# Nanobody mutations against a bacterial glyoxalase-family protein

The target is a bacterial glyoxalase/bleomycin resistance protein/dioxygenase.

Target sequence: MDEQPYAAAITFVPVADLHASAVCYGAALGLPLVLDQGGIHIYRVARGGYLGLCQQAAPPIADDRLILTIVTADVDAVYQRLVAAGITTDGPPRENPRYRIYHFFARDPDGYRLEVQRFLHPFDGDERQTR

Starting nanobody, numbered sequentially along the chain: QVQLQESGGGLVQAGGSLRLSCTTSGFTSSFTNTSWFRQAPGEEREFVGAILTALNYKDYADSVKGRFTISRDNAKNTFYLQMNSLKTEDTAVYYCAAGEGVFLRDRLGVKYWGQGTQVTVSS

The predicted pose of the binder on its target:
């Protein structure tokens, strides 16, 4: 691990309904909820990486410039859980040879692009990928 | 044809308990969730609780959390609402429901409704 002054990174996105988001991120993705401040939920995605959800009265407009990517060895299992929860996907996981990944895309309840992938090459961030 | 039928409603004293059942019949289809809603006279149908069928994830309205429990028996195509510590404010027609997607609390996300069963909680 490189020596750094930063302990964590949190990406905050606005959401319309924290309960619907909890079905996606909590139930289907299995992310632990590590902070509940009423209108703000924070899920731990990985060591030092978090997703924060801010509930807003007006529905947010999803921004296609943002992709929420989760890296895991268990891409197929996560796909099945997302489908079981009723999350829209772009189809089953597949290889993308341009980026050398095995992945799929989904849309969260607010329409944010969610990507679940594993790298097909060495990657510094997560050593739980299959060999 | 998919049908949902509630049973188990009735009159009960405050502080008491009641168990509602919802039996599915007709074509069997895979829904991502089953739920309970209730409607008091003059009010909108409101969310009570839901379960995601495949993930065993449960969500409850704040007003019933800790007092009501949803469960299911897949062998009998039935799911249940166990209501404990009942209050007069729980008096309503209770509807079982089935739907798809993640918006468990939204009545507009429901695809199929039961006929409803009356629960009356007396003081």
């Amino acid at each position: 691990m490189d020596e750094q002054p930063y302990a964590a990174a949190i990406t905050f996105v606005p959401v319309a309904d924290l309960h619907a988001s909890a079905v996606c991120y909590g139930a289907a993705l299995g992310l632990p909820l590590v902070l509940d401040q009423g209108g703000i939920h924070i899920y731990r995605v990985a060591r030092g990486g978090y997703l924060g959800l801010c509930q807003q009265a007006a529905p947010p407009i999803a921004d296609d410039r943002l992709i929420l990517t989760i890296v895991t060895a268990d891409v197929d299992a996560v796909y099945q859980r997302l489908v079981a929860a009723g999350i829209t996907t772009d189809g089953p996981p597949r290889e993308n040879p341009r980026y050398r990944i095995y992945h799929f895309f989904a849309r969260d309840p607010d329409g944010y692009r969610l990507e679940v992938q594993r790298f097909l090459h060495p990657f510094d961030g997560d050593e739980r990928q299959t060999r | 044809q998919v049908q949902l039928q509630e049973s188990g409603g009735g009159l009960v004293q405050a502080g008491g308990s009641l168990r509602l059942s919802c039996t599915t019949s007709g074509f069997t289809s895979s829904f991502t969730n089953t739920s309970w809603f209730r409607q008091a006279p003059g009010e909108e149908r409101e969310f009570v609780g839901a379960i995601l069928t495949a993930l065993n994830y449960k969500d409850y309205a704040d007003s019933v959390k800790g007092r009501f429990t949803i469960s299911r028996d897949n062998a009998k195509n039935t799911f249940y609402l166990q209501m404990n510590s009942l209050k007069t404010e729980d008096t309503a027609v209770y509807y079982c429901a089935a739907g798809e997607g993640v918006f468990l609390r939204d009545r507009l996300g429901v695809k199929y409704w039961g006929q409803g069963t009356q629960v009356t909680v007396s003081s």

All structures and binding outcomes here are computed rather than measured.

## The CDR2 loop

Is mutating binder tyrosine 57 to isoleucine neutral for predicted binding? No, it is highly detrimental compared with the baseline, the best design so far. Tyr57 rests against the target's helical Val23 and Ala27, and the variant cannot be placed reliably. A shorter, branched side chain may fail to cover that patch.

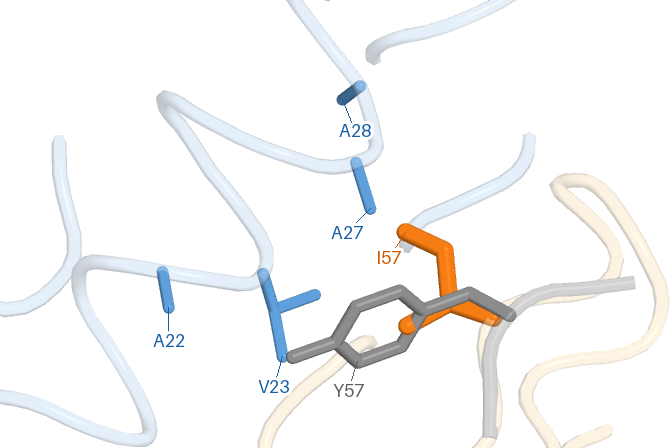
Tyrosine 57 (old side chain, gray) to isoleucine (new, orange), overlaid on the baseline pose near target Val23 and Ala27 (blue). In every panel, a dashed line is a polar contact in that particular model; the text counts only contacts that most of the models share.

Is the leucine 52 to glycine variant a stronger predicted binder than the baseline? No, far weaker. Binder Leu52 touches target Val23, whereas the variant finds no convincing pose. Glycine probably leaves a hydrophobic gap and loosens the loop.

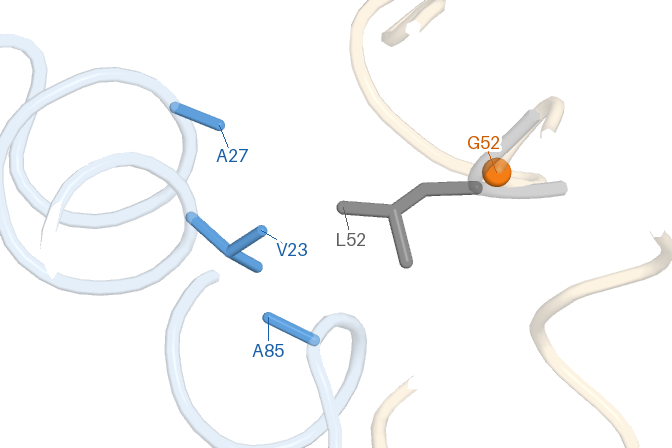
Leucine 52 to glycine, overlaid on the baseline pose near target Val23, Ala27 and Ala85.

## Across the three loops

Is predicted binding better after mutating binder threonine 32 to isoleucine and arginine 105 to glutamine? No, much worse. Thr32 lies against target Ala85 and Gly86, while Arg105 touches and hydrogen-bonds to target His19. No dependable complex emerges, and the two mutations' effects cannot be separated.

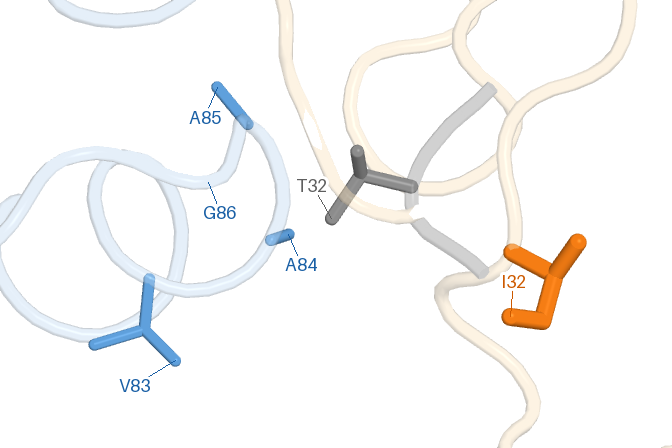
Threonine 32 to isoleucine, overlaid on the baseline pose near target Ala85 and Gly86.

Does mutating binder leucine 52 to arginine damage predicted binding? It does, severely. The variant's placement is uncertain, plausibly because a long, charged side chain suits target Val23 poorly where nonpolar leucine fits.

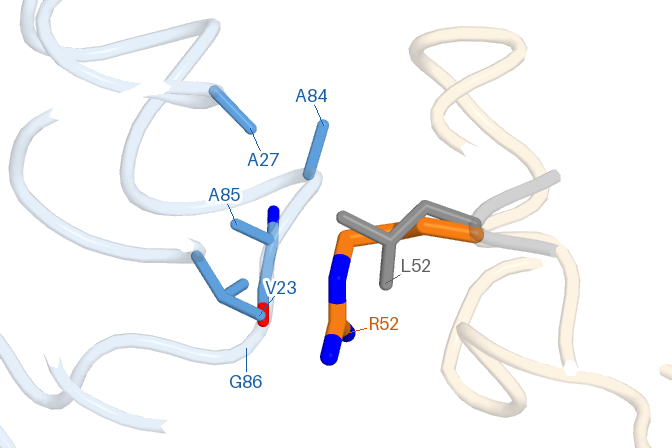
Leucine 52 to arginine, overlaid on the baseline pose near target Val23, Ala27 and Ala85.

Is mutating binder tyrosine 57 to phenylalanine neutral for modelled binding? No, it is very harmful. The ring that meets target Val23 and Ala27 remains, yet no reliable pose results. The hydroxyl seems to matter, though the contacts do not show why.

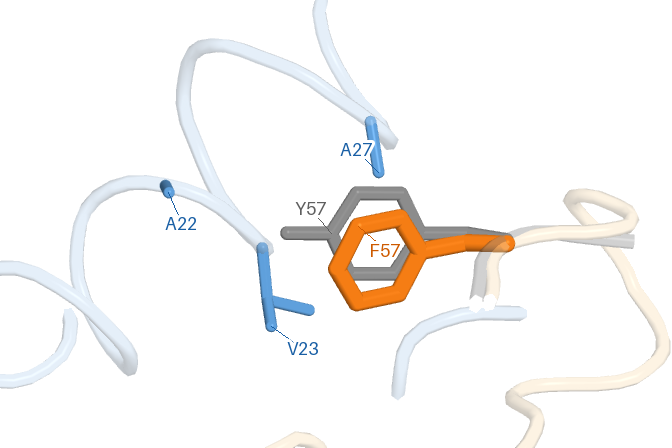
Tyrosine 57 to phenylalanine, overlaid on the baseline pose near target Val23 and Ala27.

Is the phenylalanine 103 to glycine variant expected to bind more strongly? No, far more weakly. Binder Phe103 covers target Ala20 and Pro109, and without its ring the complex is poorly defined. Lost nonpolar contact and a floppier CDR3 could both contribute.

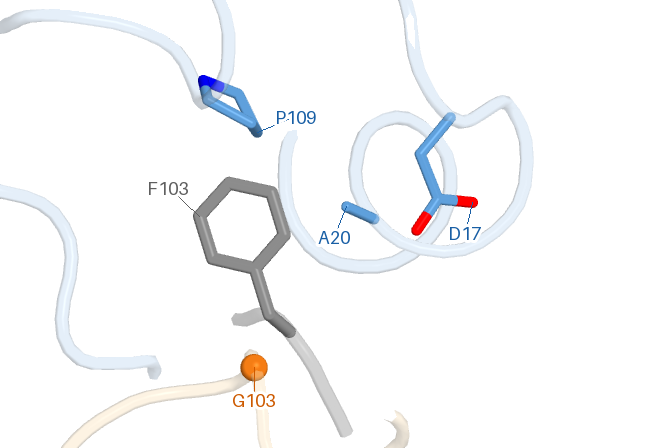
Phenylalanine 103 to glycine, overlaid on the baseline pose near target Ala20 and Pro109.

## Around target Asp17 and Gly86

Is predicted binding better after mutating binder aspartate 106 to arginine? Better, yes, and this variant becomes the baseline. Asp106 has no steady target contact, but Arg106 forms a salt bridge with target Asp17, probably turning repulsion into attraction. Binder Leu52 also picks up target Ala85.

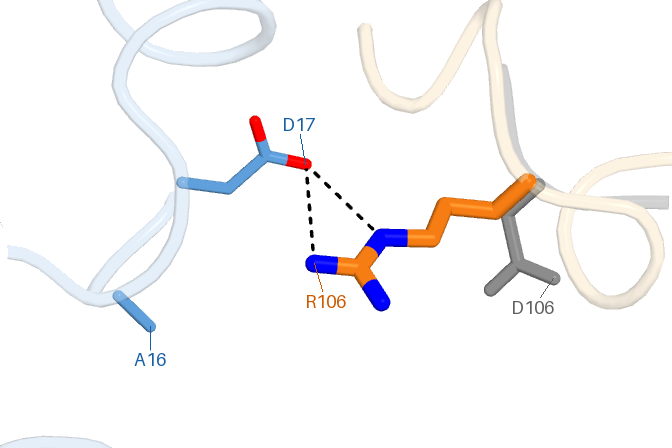
Aspartate 106 to arginine, beside target Ala16 and Asp17.

Does mutating binder glutamate 100 to arginine damage predicted binding? It doesn't; binding improves, and Arg100 joins Arg106 in the baseline. Glu100 has no lasting target partner, whereas arginine lies against target Gly86, perhaps thanks to its longer reach. Binder Leu52 also regains its starting contact with target Val23.

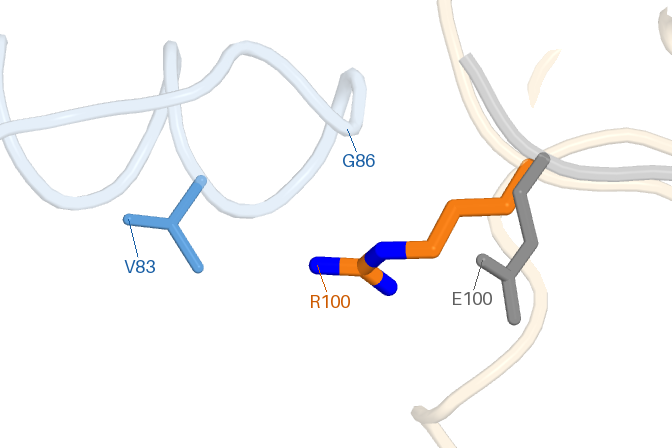
Glutamate 100 to arginine, beside target Val83 and Gly86.

Is mutating binder threonine 32 to aspartate neutral for predicted binding? No, it is strongly detrimental. Thr32 now sits against target Ala84, Ala85 and Gly86, which Asp32 only grazes. The binder shifts, and its Leu52 loses target Val23. A carboxylate is probably costly to bury against this uncharged helix end.

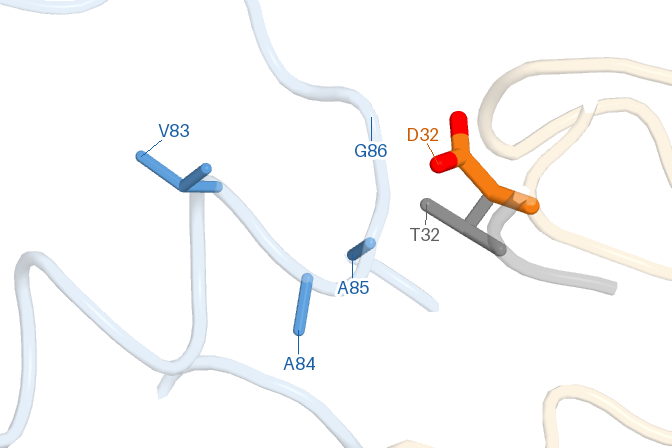
Threonine 32 to aspartate, beside target Ala84, Ala85 and Gly86.

## CDR2 and CDR3

Do leucine 55 to phenylalanine and phenylalanine 103 to tyrosine together make a stronger predicted binder? No, a roughly equivalent one, so the baseline stays. Binder Phe55 keeps leucine's contacts with target Ala28, Ala84 and Ala85 and adds Arg81. Binder Tyr103 still covers target Ala20 but trades packing against Pro109 for a hydrogen bond to its backbone. Binder Thr32 loses target Ala84 and Gly86, possibly offsetting any gain.

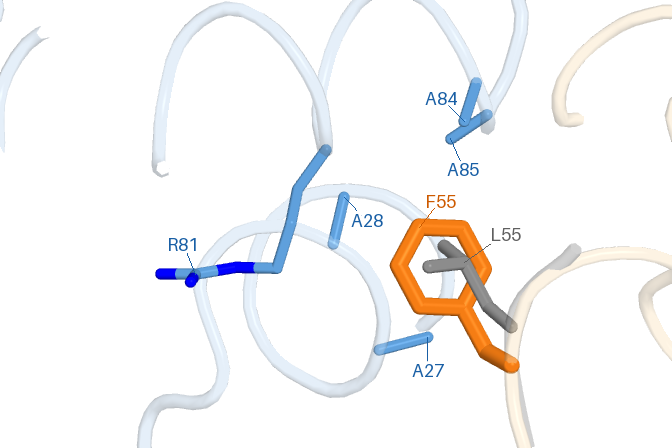
Leucine 55 to phenylalanine, beside target Ala28, Arg81, Ala84 and Ala85.

Is modelled binding better after mutating binder leucine 55 to valine and arginine 105 to leucine? No, far worse. Leu55 spans target Ala28, Ala84 and Ala85, and Arg105 leans on target His19, but the variant has no trustworthy pose. Both side chains shorten and one loses its charge; this step cannot apportion the harm.

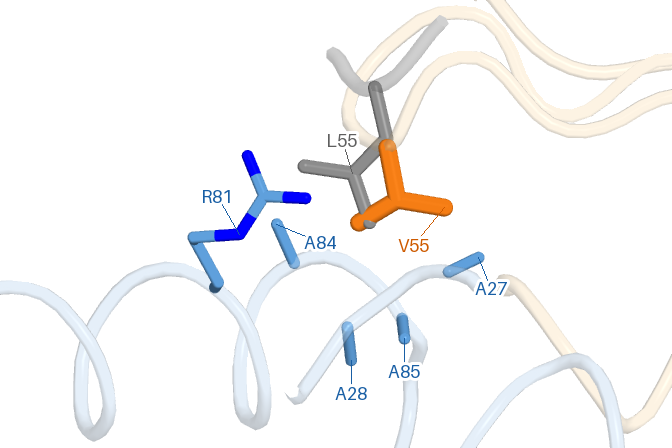
Leucine 55 to valine, with target Ala28, Ala84 and Ala85.

Does mutating binder lysine 58 to threonine and leucine 108 to lysine damage predicted binding? It doesn't; binding improves, and both enter the baseline. Neither position touches the target steadily before or after, so contacts do not explain the gain, and neither mutation can be credited alone.

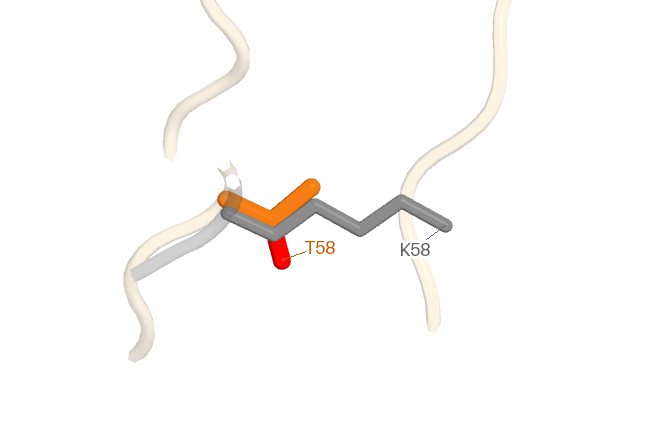
Lysine 58 to threonine, with no target residue near enough to draw.

Is mutating binder arginine 105 to glutamate neutral for computed binding? No, it is a large setback. Arg105 rests on target His19, while the variant cannot be positioned with confidence. Glutamate may reach His19 poorly and be repelled by nearby target Asp17. Both earlier pairs that replace this arginine also fare badly.

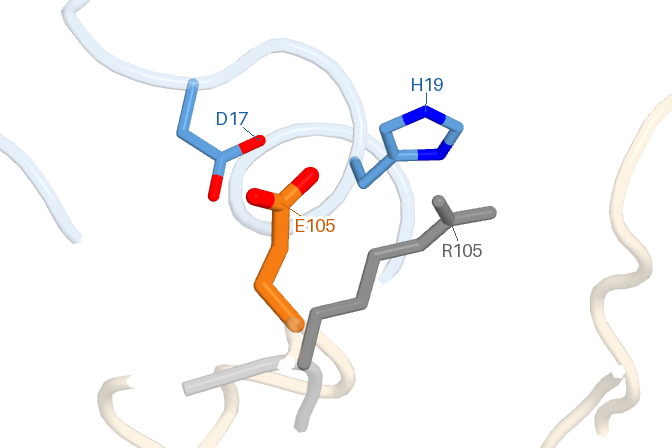
Arginine 105 to glutamate, with target Asp17 and His19.

Does leucine 55 to phenylalanine alone make a stronger predicted binder? No, it is about equivalent and is not kept. Binder Leu55 now contacts target Ala28, Arg81, Ala84 and Ala85; phenylalanine retains these and adds Ala27. This alanine-rich surface apparently accepts extra bulk without rewarding it.

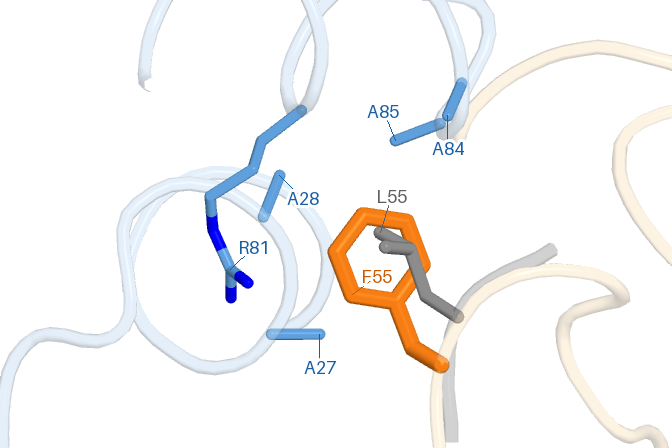
Leucine 55 to phenylalanine, beside target Ala27, Ala28, Arg81, Ala84 and Ala85.

Is predicted binding better after mutating binder valine 102 to methionine and phenylalanine 103 to leucine? No, much worse. Met102 keeps valine's contacts with target Ala20, Val23, Ile87 and Pro109 and adds Cys24. Leu103, however, loses target Pro109 and merely brushes Asp17 and Ala20. Binder Leu55 also swaps target Ala84 for Ala27. The missing ring is a plausible cause, given the glycine result at 103, but methionine may contribute.

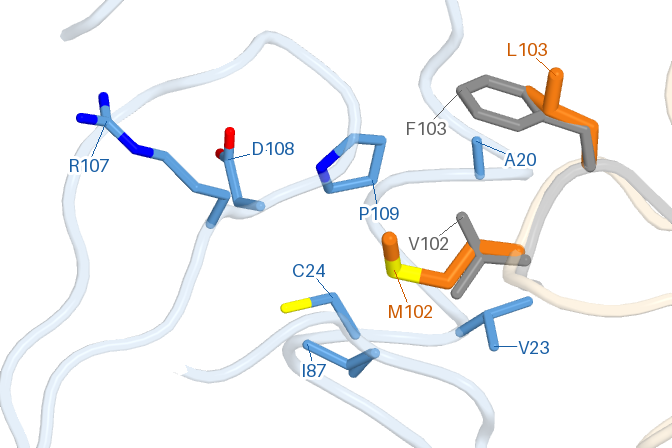
Valine 102 to methionine and phenylalanine 103 to leucine, beside target Ala20, Val23, Cys24, Ile87 and Pro109.

Does mutating binder leucine 55 to valine alone damage predicted binding? It does; binding suffers. Valine loses leucine's contacts with target Ala28, Arg81, Ala84 and Ala85 and only skims Ala27, apparently too short to bridge the two helices. The loss is milder than when arginine 105 to leucine accompanies it, hinting that the latter adds harm, although the baselines differ.

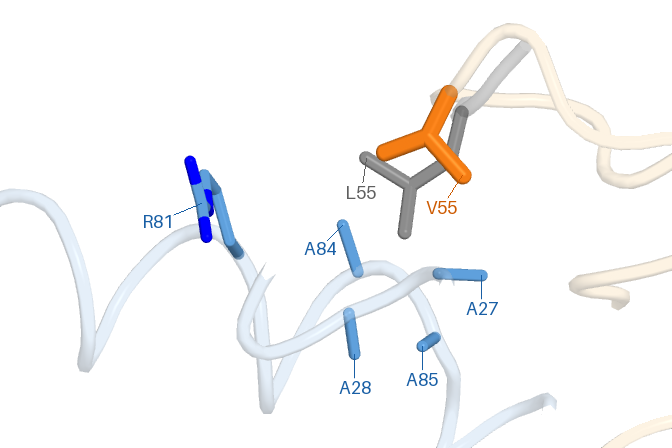
Leucine 55 to valine, beside target Ala27, Ala28, Arg81, Ala84 and Ala85.

## The whole interface

The best design carries lysine 58 to threonine, glutamate 100 to arginine, aspartate 106 to arginine and leucine 108 to lysine. Its predicted binding is far better than the start's, and its interface is confidently modelled.

Final sequence: QVQLQESGGGLVQAGGSLRLSCTTSGFTSSFTNTSWFRQAPGEEREFVGAILTALNYTDYADSVKGRFTISRDNAKNTFYLQMNSLKTEDTAVYYCAAGRGVFLRRRKGVKYWGQGTQVTVSS

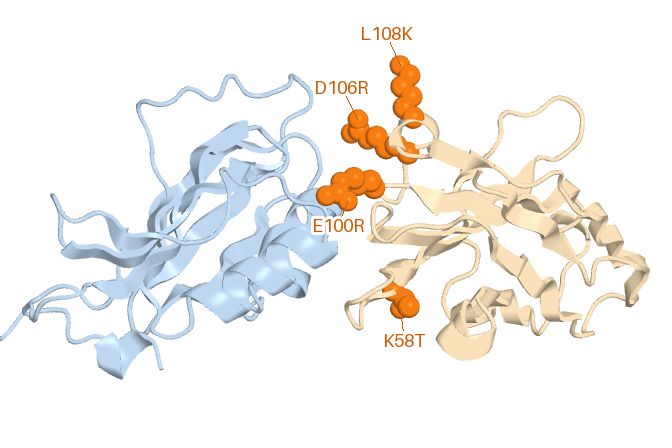
The final complex, with the target pale blue, the binder pale orange and side chains that differ from the start as orange spheres.

The predictions favor a largely nonpolar binder surface over the target's alanine-rich helices: leucine at 52, tyrosine at 57, leucine or phenylalanine at 55, and an aromatic ring at 103. Binder Val102 and Leu104 also meet target Val23, though neither is tested alone. Around this core, the predictions favor binder Thr32 and Arg100 by target Gly86, Arg105 on target His19, and Arg106 paired with target Asp17. Binder Thr58 and Lys108 help when introduced together, without steady target contact.

The predictions disfavor acidic side chains at binder positions 32, 100, 105 and 106, glycine at 52 or 103, arginine at 52, valine at 55, and isoleucine or even phenylalanine at 57.